Q: An arginine on one helix of the target, an antitoxin VbhA family protein from Burkholderiaceae, is cradled by a nanobody's CDR3 loop. These are the chains.

Target: MAKKLNSTERQRELRERFRQADAISRLEGYEPDDFEEAQKERLIVGEITAEEFIAIMAAYAREGALGRMR

Starting nanobody: QVQLQESGGGLVQAGGSLRLSCTYSGQTSGIFLMGWFRQAPGKERETVATIRIGTGRTQYADAVKGRFTISRDNAKDTVYLEMNSLKPEDTAVYYCASFDLDPYGGGFDNWGQGTQVTVSS

Co-folded model of the target and the binder:
């Protein structure tokens, strides 16, 4: 894969965007798990796109519903 | 570049139900959160419920927990707010809004024009 990492400035912007989104989600005491944090990092550094991140998290949620069995 | 269109508002008696819809279109692939907000006359706009598009995880304001449900239909690019056991204090203009992961804005980036919900006693 020849995909380039995001610039330092874009990484900072994405981290701030996630910080804002997570603050909104904490109305219910939400805490992101290690898998979600890992996928956020992949998006932030540029390994995956926003669309890919959303699809990955959708698949993860489906697997979690079937078996939080680890 | 995201367009939001609300529908489903109206007049209902206390104890009744309504279902609001919000259809989103345009460049929607980066939308991370959708939310319903409301503003009663003379009050500040407040969050009612939010949903994460990928995971479907939801959050609710305390005042609506157990009565309102936010949900999403992936196939139709539509978010719903099902409102049950409505009270006069739920009377407000309800807004749909989106939060894109693209870093060009603070808070929710795009807003619908609002739909009036009036709950009579």
């Amino acid at each position: 894969m020849a995909k380039k990492l995001n610039s330092t400035e874009r990484q900072r912007e994405l981290r701030e965007r996630f910080r804002q989104a997570d603050a909104i989600s904490r109305l219910e005491g939400y805490e992101p798990d290690d898998f979600e944090e890992a996928q956020k990092e992949r998006l932030i550094v540029g390994e995956i796109t926003a669309e890919e991140f959303i699809a990955i998290m959708a698949a993860y949620a489906r697997e979690g519903a079937l078996g939080r069995m680890r | 570049q995201v367009q939001l269109q609300e529908s489903g508002g109206g007049l209902v008696q206390a104890g009744g139900s309504l279902r609001l819809s919000c259809t989103y279109s345009g460049q929607t692939s980066g939308i991370f959160l959708m939310g319903w907000f409301r503003q009663a006359p003379g009050k500040e706009r407040e969050t009612v419920a939010t949903i994460r598009i990928g995971t479907g995880r939801t959050q609710y304001a305390d005042a609506v927990k157990g009565r309102f449900t936010i949900s999403r239909d992936n196939a139709k690019d539509t978010v719903y707010l099902e409102m049950n056991s409505l009270k006069p204090e739920d009377t407000a203009v309800y807004y749909c809004a989106s939060f894109d992961l693209d870093p060009y804005g603070g808070g929710f980036d795009n807003w619908g024009q609002g739909t009036q919900v009036t709950v009579s006693s």

How do they meet?

A: The structures and outcomes here are all computed, so they are plausible estimates rather than measurements. With each chain numbered sequentially, that arginine is target R17. It hydrogen-bonds to the backbone of binder D100, G105 and G107 and forms a salt bridge with binder D109. Nearby, binder F32 and L101 cover the hydrophobic target residues F18 and F53, while CDR2 reaches target D22, S25 and E36.

Q: What do the binder swaps G30S/L33I do?

A: The model rates this mutant more likely to bind, and it becomes the current lead. In CDR1, S30 only grazes target A50 and I54, as glycine does. I33 keeps leucine's contact with target A21 but leaves I24. These contacts don't explain the gain.

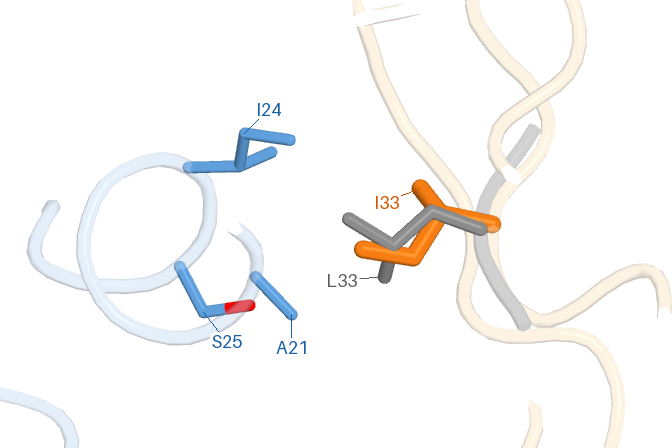
L33I beside target A21, I24 and S25, with the old side chain gray, the new one orange and target residues blue. The close-ups each come from a single predicted structure, whose polar contacts are dashed; the text counts only contacts that most of the models share.

Q: And S30R/I33L/G106L on that lead?

A: Binding is predicted to be far less likely. The model cannot place the nanobody reliably, so there are no new contacts to read. G106 in CDR3 lies close to target R17 and Q20, where a greasy leucine may fit poorly.

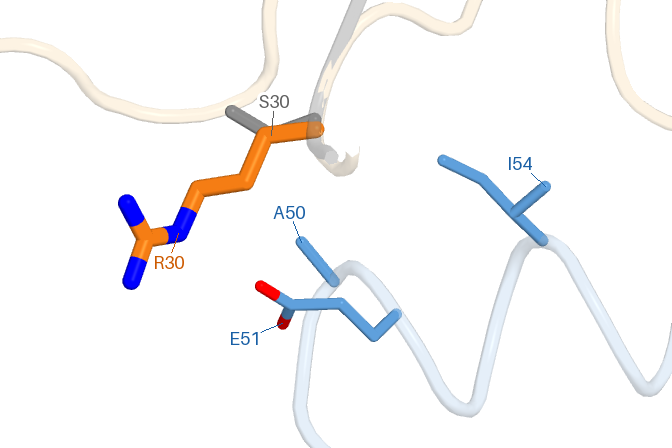
S30R near target A50, E51 and I54.

Q: What about F32Y/R52Y?

A: This mutant is more likely to bind, by the model, and both swaps join the current lead. Y32 preserves the ring's packing against target F18, A21 and F53. In CDR2, Y52 keeps the hydrogen bond to target S25 but gives up arginine's salt bridges to D22 and E36, while binder T55 gains target A61. Those salt bridges appear dispensable.

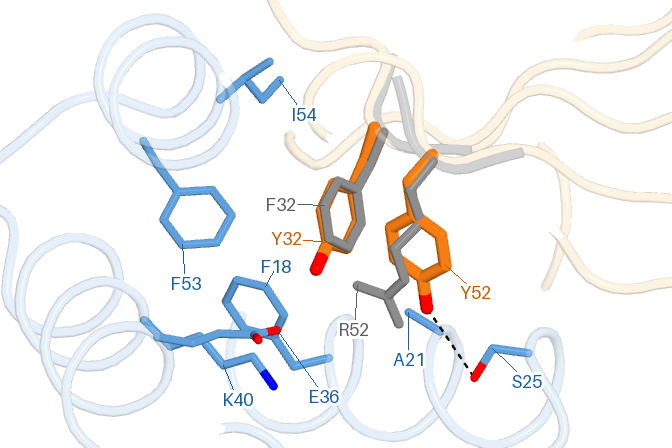
F32Y/R52Y among target F18, A21, S25, E36 and F53.

Q: How does L101M/D102I fare?

A: It is far less likely to bind than the current lead, the model says. L101 spans target F18, A50, F53 and I54, whereas methionine reaches only R17 and F18. I102 also forfeits aspartate's salt bridge to target R10. Either CDR3 loss could be responsible.

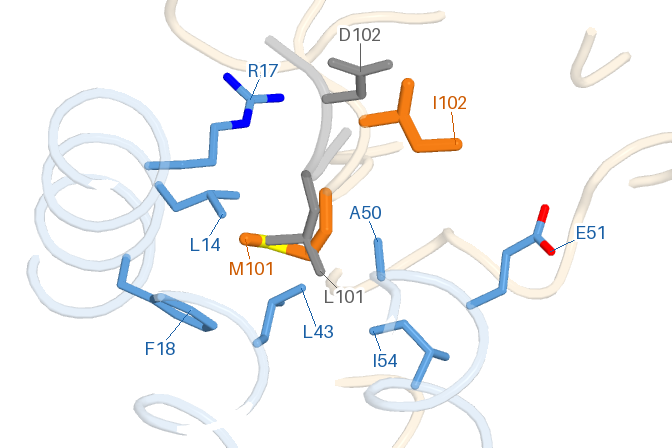
L101M/D102I with target R17, F18, A50 and I54.

Q: And S30W/P103Y/G107Q?

A: The prediction is that it is less likely to bind. Tryptophan gains packing on target L43 and A50, and Y103 replaces proline's packing on target R17 with a backbone hydrogen bond. But Q107 loses glycine's backbone bonds to target R17 and Q20, perhaps because that turn needs glycine's flexibility.

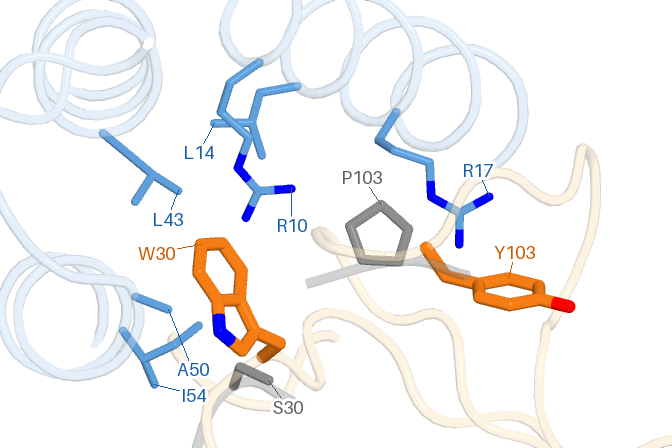
S30W/P103Y near target R17, L43 and A50.

Q: What happens with I33V/F99I?

A: Binding becomes less likely in the model. The shorter V33 hardly reaches target A21. F99 in CDR3 lies across target R17, Q20 and A21, but isoleucine retains only A21, so both swaps seem to leave the helix less covered.

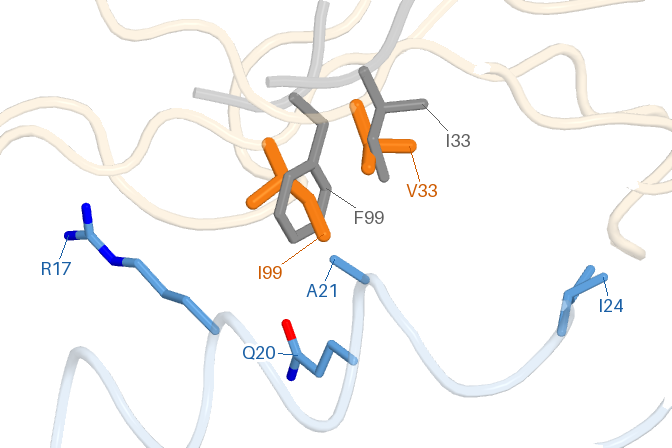
I33V/F99I against target R17, Q20, A21 and I24.

Q: And D100Q/F108V?

A: By the model, it is less likely to bind. Q100 keeps the backbone bond to target R17, but V108 loses the phenylalanine's contact with target I24. The nanobody shifts, possibly for want of that ring, and its Y52 lets go of target S25.

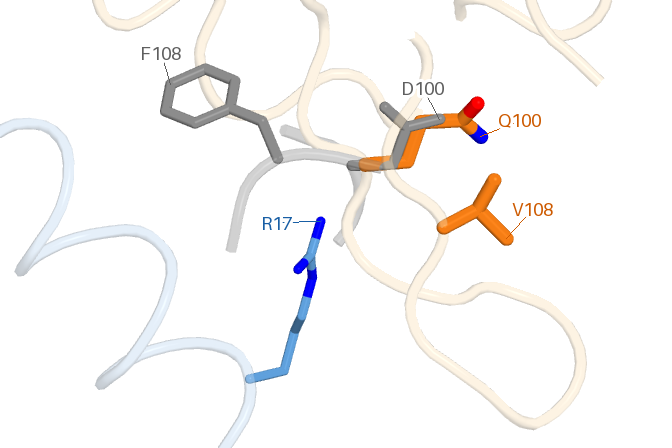
D100Q/F108V beside target R17, with the old binder laid onto the new pose.

Q: What of F99M/D102S?

A: The model finds this mutant less likely to bind. Methionine holds target A21 but misses the ring's contacts with R17 and Q20. S102 trades the salt bridge to target R10 for a backbone hydrogen bond. New bonds elsewhere to target D22 and S25 apparently don't compensate.

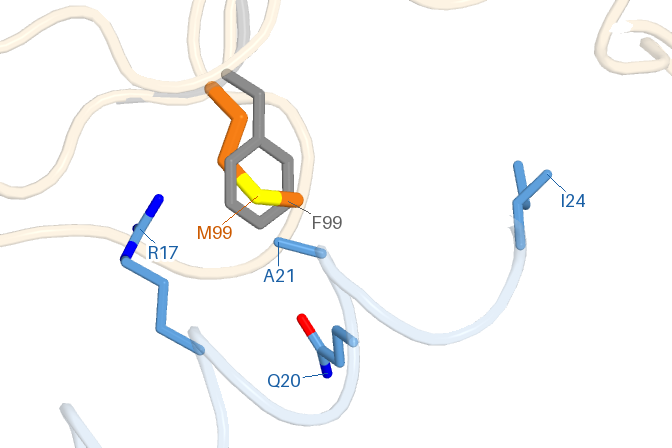
F99M facing target R17, Q20, A21 and I24.

Q: And S29N/I33D/R57L?

A: It comes out far less likely to bind, with no dependable predicted placement. In the current lead, S29 rests on target E51, I33 on target A21, and R57 packs against and hydrogen-bonds to target Y30. Burying aspartate's charge beside the alanine is one plausible cost.

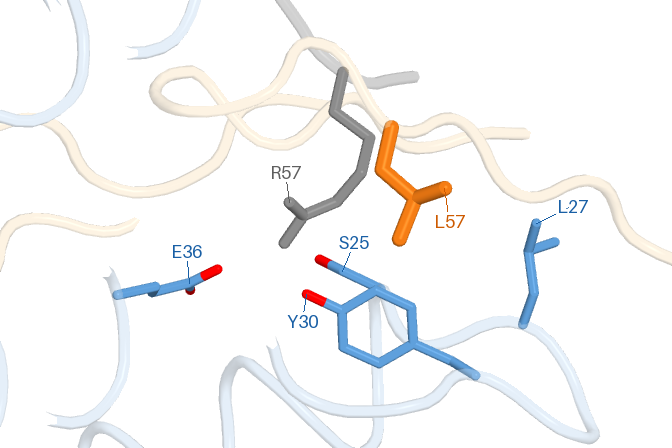
R57L near target S25, L27, Y30 and E36.

Q: How about S29I/T50M?

A: Modelled binding is far less likely. Position 29 still meets target E51, and position 50 in CDR2 still meets target I24. However, binder I33 leaves target A21, binder F108 leaves target I24, and binder R57 loses its bond to target Y30. Methionine may unsettle its neighbors.

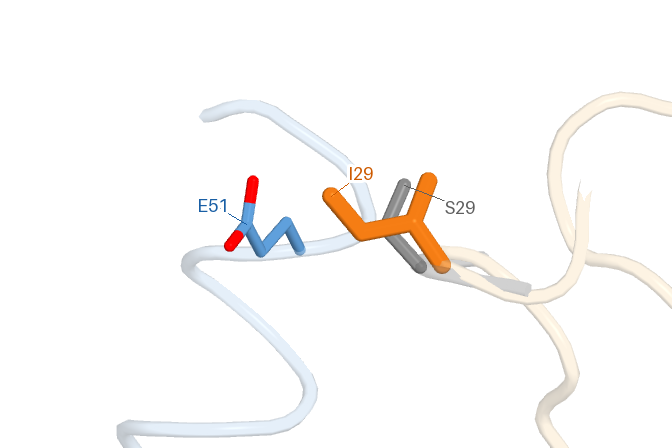
S29I beside target E51.

Q: And S30Q/G54Y/D102L?

A: That mutant is far less likely to bind, according to the model. Q30 stays as peripheral as serine, and Y54 in CDR2 turns a faint touch on target I54 into packing. L102 cannot keep the salt bridge to target R10, the clearest loss, though replacing glycine might also strain CDR2.

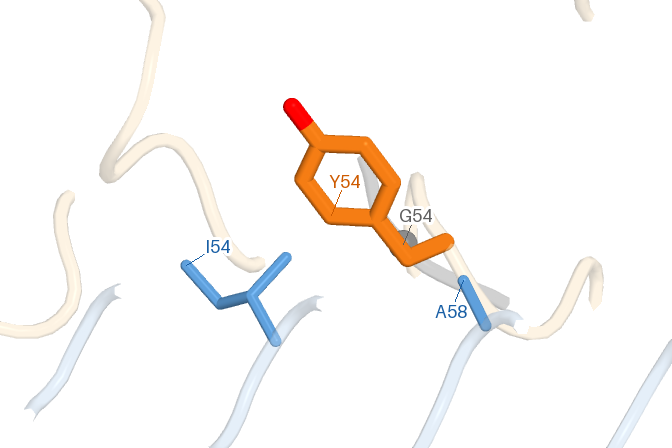
G54Y next to target I54 and A58.

Q: What does Y52L/G54D do?

A: It makes binding less likely in the prediction. Leucine touches target S25 but has no hydroxyl to bond with it. D54 presses on target I54, M57 and A58, a nonpolar patch that probably suits a charge poorly.

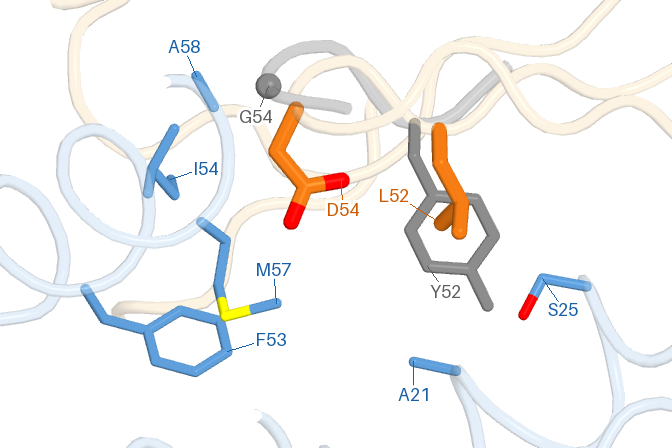
Y52L/G54D with target S25, I54, M57 and A58.

Q: And I31P/G105Q?

A: Far less likely to bind, by the model. Position 31 still just brushes target I54, Q105 keeps the backbone bond to target R17, and binder L101 slips off target I54. That hardly explains so large a drop, so altered loop geometry is one guess.

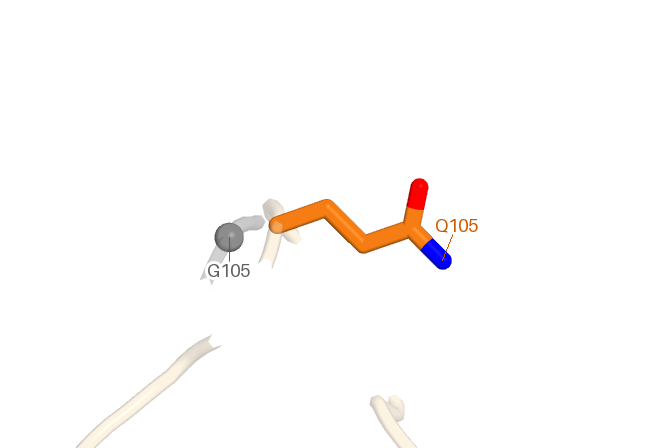
G105Q, with no target residue close enough to be drawn.

Q: What about Y52R/F99I/P103N?

A: The model judges it less likely to bind. R52 still bonds to target S25, but I99 drops target R17 and Q20, and N103 only skims the R17 that proline rests against. Thinner packing around that arginine may be the cost.

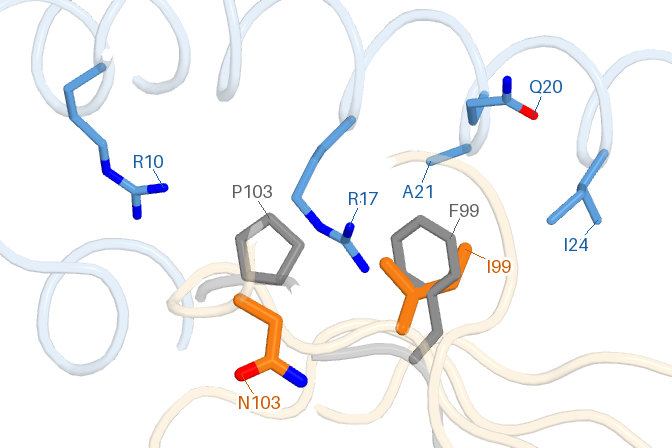
F99I/P103N near target R10, R17, Q20 and A21.

Q: And S30R/D100L/P103T?

A: It is predicted to be about as likely to bind, so the current lead stays. R30 reaches target E51, L100 keeps the backbone bond to target R17, and T103 hydrogen-bonds to that arginine in place of proline's packing. Binder D102 exchanges its salt bridge to target R10 for a backbone bond, suggesting the bridge itself is not essential.

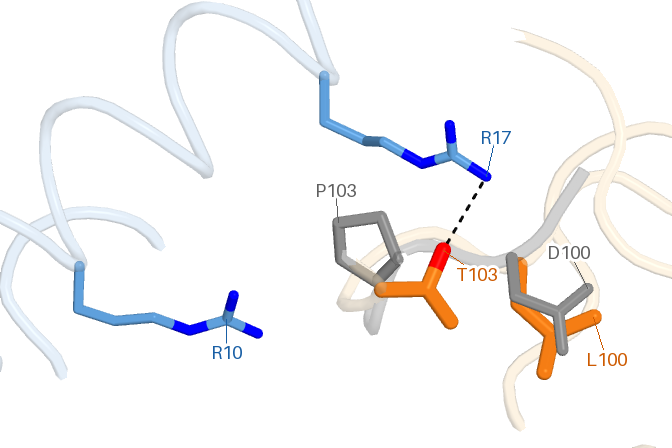
D100L/P103T beside target R10 and R17.

Q: How does I33Y/Y52R compare?

A: The modelled chance of binding is essentially unchanged, and neither swap is kept. Y33 moves its packing from target A21 to I24, while R52 trades the bond to target S25 for a salt bridge with E36. Binder R57 loses its bond to target Y30. Gains and losses may cancel.

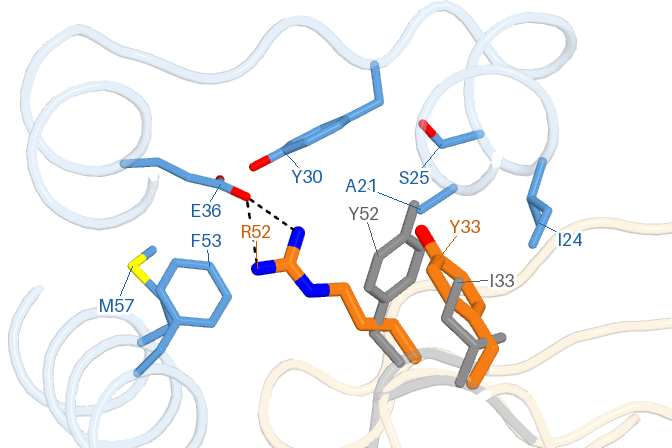
I33Y/Y52R among target A21, I24, S25, Y30 and E36.

Q: What happens with L101E/P103Y?

A: This mutant is far less likely to bind, by the model, and its position on the target is too uncertain to yield contacts. In the current lead, L101 nestles among target F18, A50, F53 and I54, and P103 leans on target R17. A charged glutamate probably suits that hydrophobic patch poorly, though losing proline's rigidity could also matter.

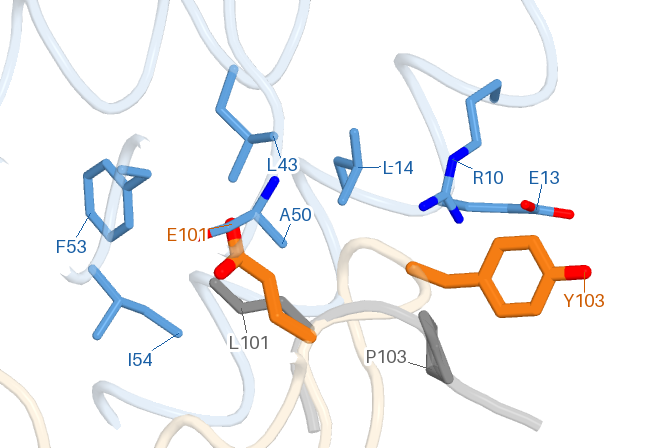
L101E/P103Y near target R10, L14, A50, F53 and I54, with the mutant laid onto the current lead's pose.

Q: And S29L/T50R/G106N?

A: The model makes this mutant more likely to bind, and it becomes the current lead. L29 stays on target E51. R50 keeps threonine's packing on target I24 and adds a hydrogen bond to the A21 backbone, while N106 bonds to target Q20, which glycine scarcely meets. Binder Y32 and Y52 gain bonds to target D22, although binder L101 leaves target A50 and I54. The richer polar network plausibly helps, but no swap can be credited alone.

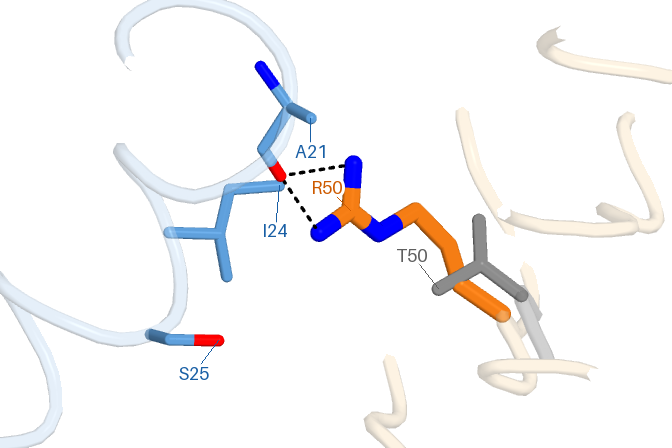
T50R against target A21, I24 and S25.

Q: What about L101E/Y104Q?

A: Against the new lead, predicted binding is far less likely, and the model settles on no clear arrangement. The lead's L101 covers target F18 and F53, and its Y104 lies along target L14 and R17. Glutamate and glutamine probably cannot replace that packing.

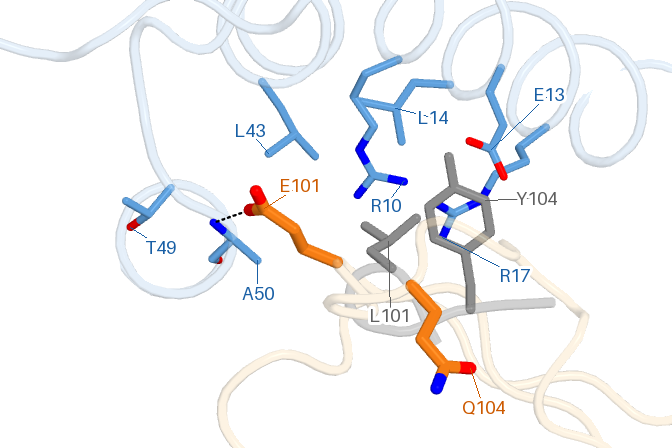
L101E/Y104Q near target L14, R17, L43 and A50.

Q: Which design stands best overall?

A: The one carrying S29L/G30S/F32Y/L33I/T50R/R52Y/G106N. By the model it is far more likely to bind than the start, with moderate confidence in its interface.

Its sequence: QVQLQESGGGLVQAGGSLRLSCTYSGQTLSIYIMGWFRQAPGKERETVARIYIGTGRTQYADAVKGRFTISRDNAKDTVYLEMNSLKPEDTAVYYCASFDLDPYGNGFDNWGQGTQVTVSS

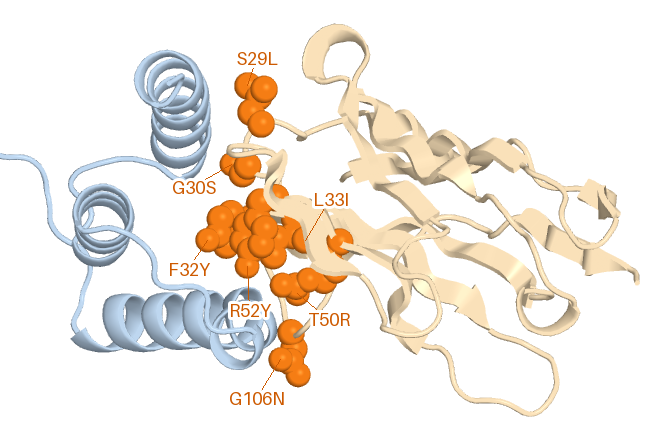
The whole final complex, with the target pale blue, the binder pale orange and side chains that differ from the start as orange spheres.

Q: What does this target want from a binder?

A: The predictions favor hydrophobic cover for target F18, A21 and F53, supplied by an aromatic ring at binder position 32, isoleucine at 33 and leucine at 101. Around target R17 and Q20, they favor binder F99 and a CDR3 backbone free to hydrogen-bond, with G105, G107 and the acidic D109 retained. Binder R50, Y52 and N106 add hydrogen bonds along the same helix, and position 30 looks fairly tolerant.

They disfavor mutants with acids at binder positions 33, 54 or 101, without the ring at 99 or 108, or with D102 replaced. Because the swaps come in groups, each single-position preference remains an inference.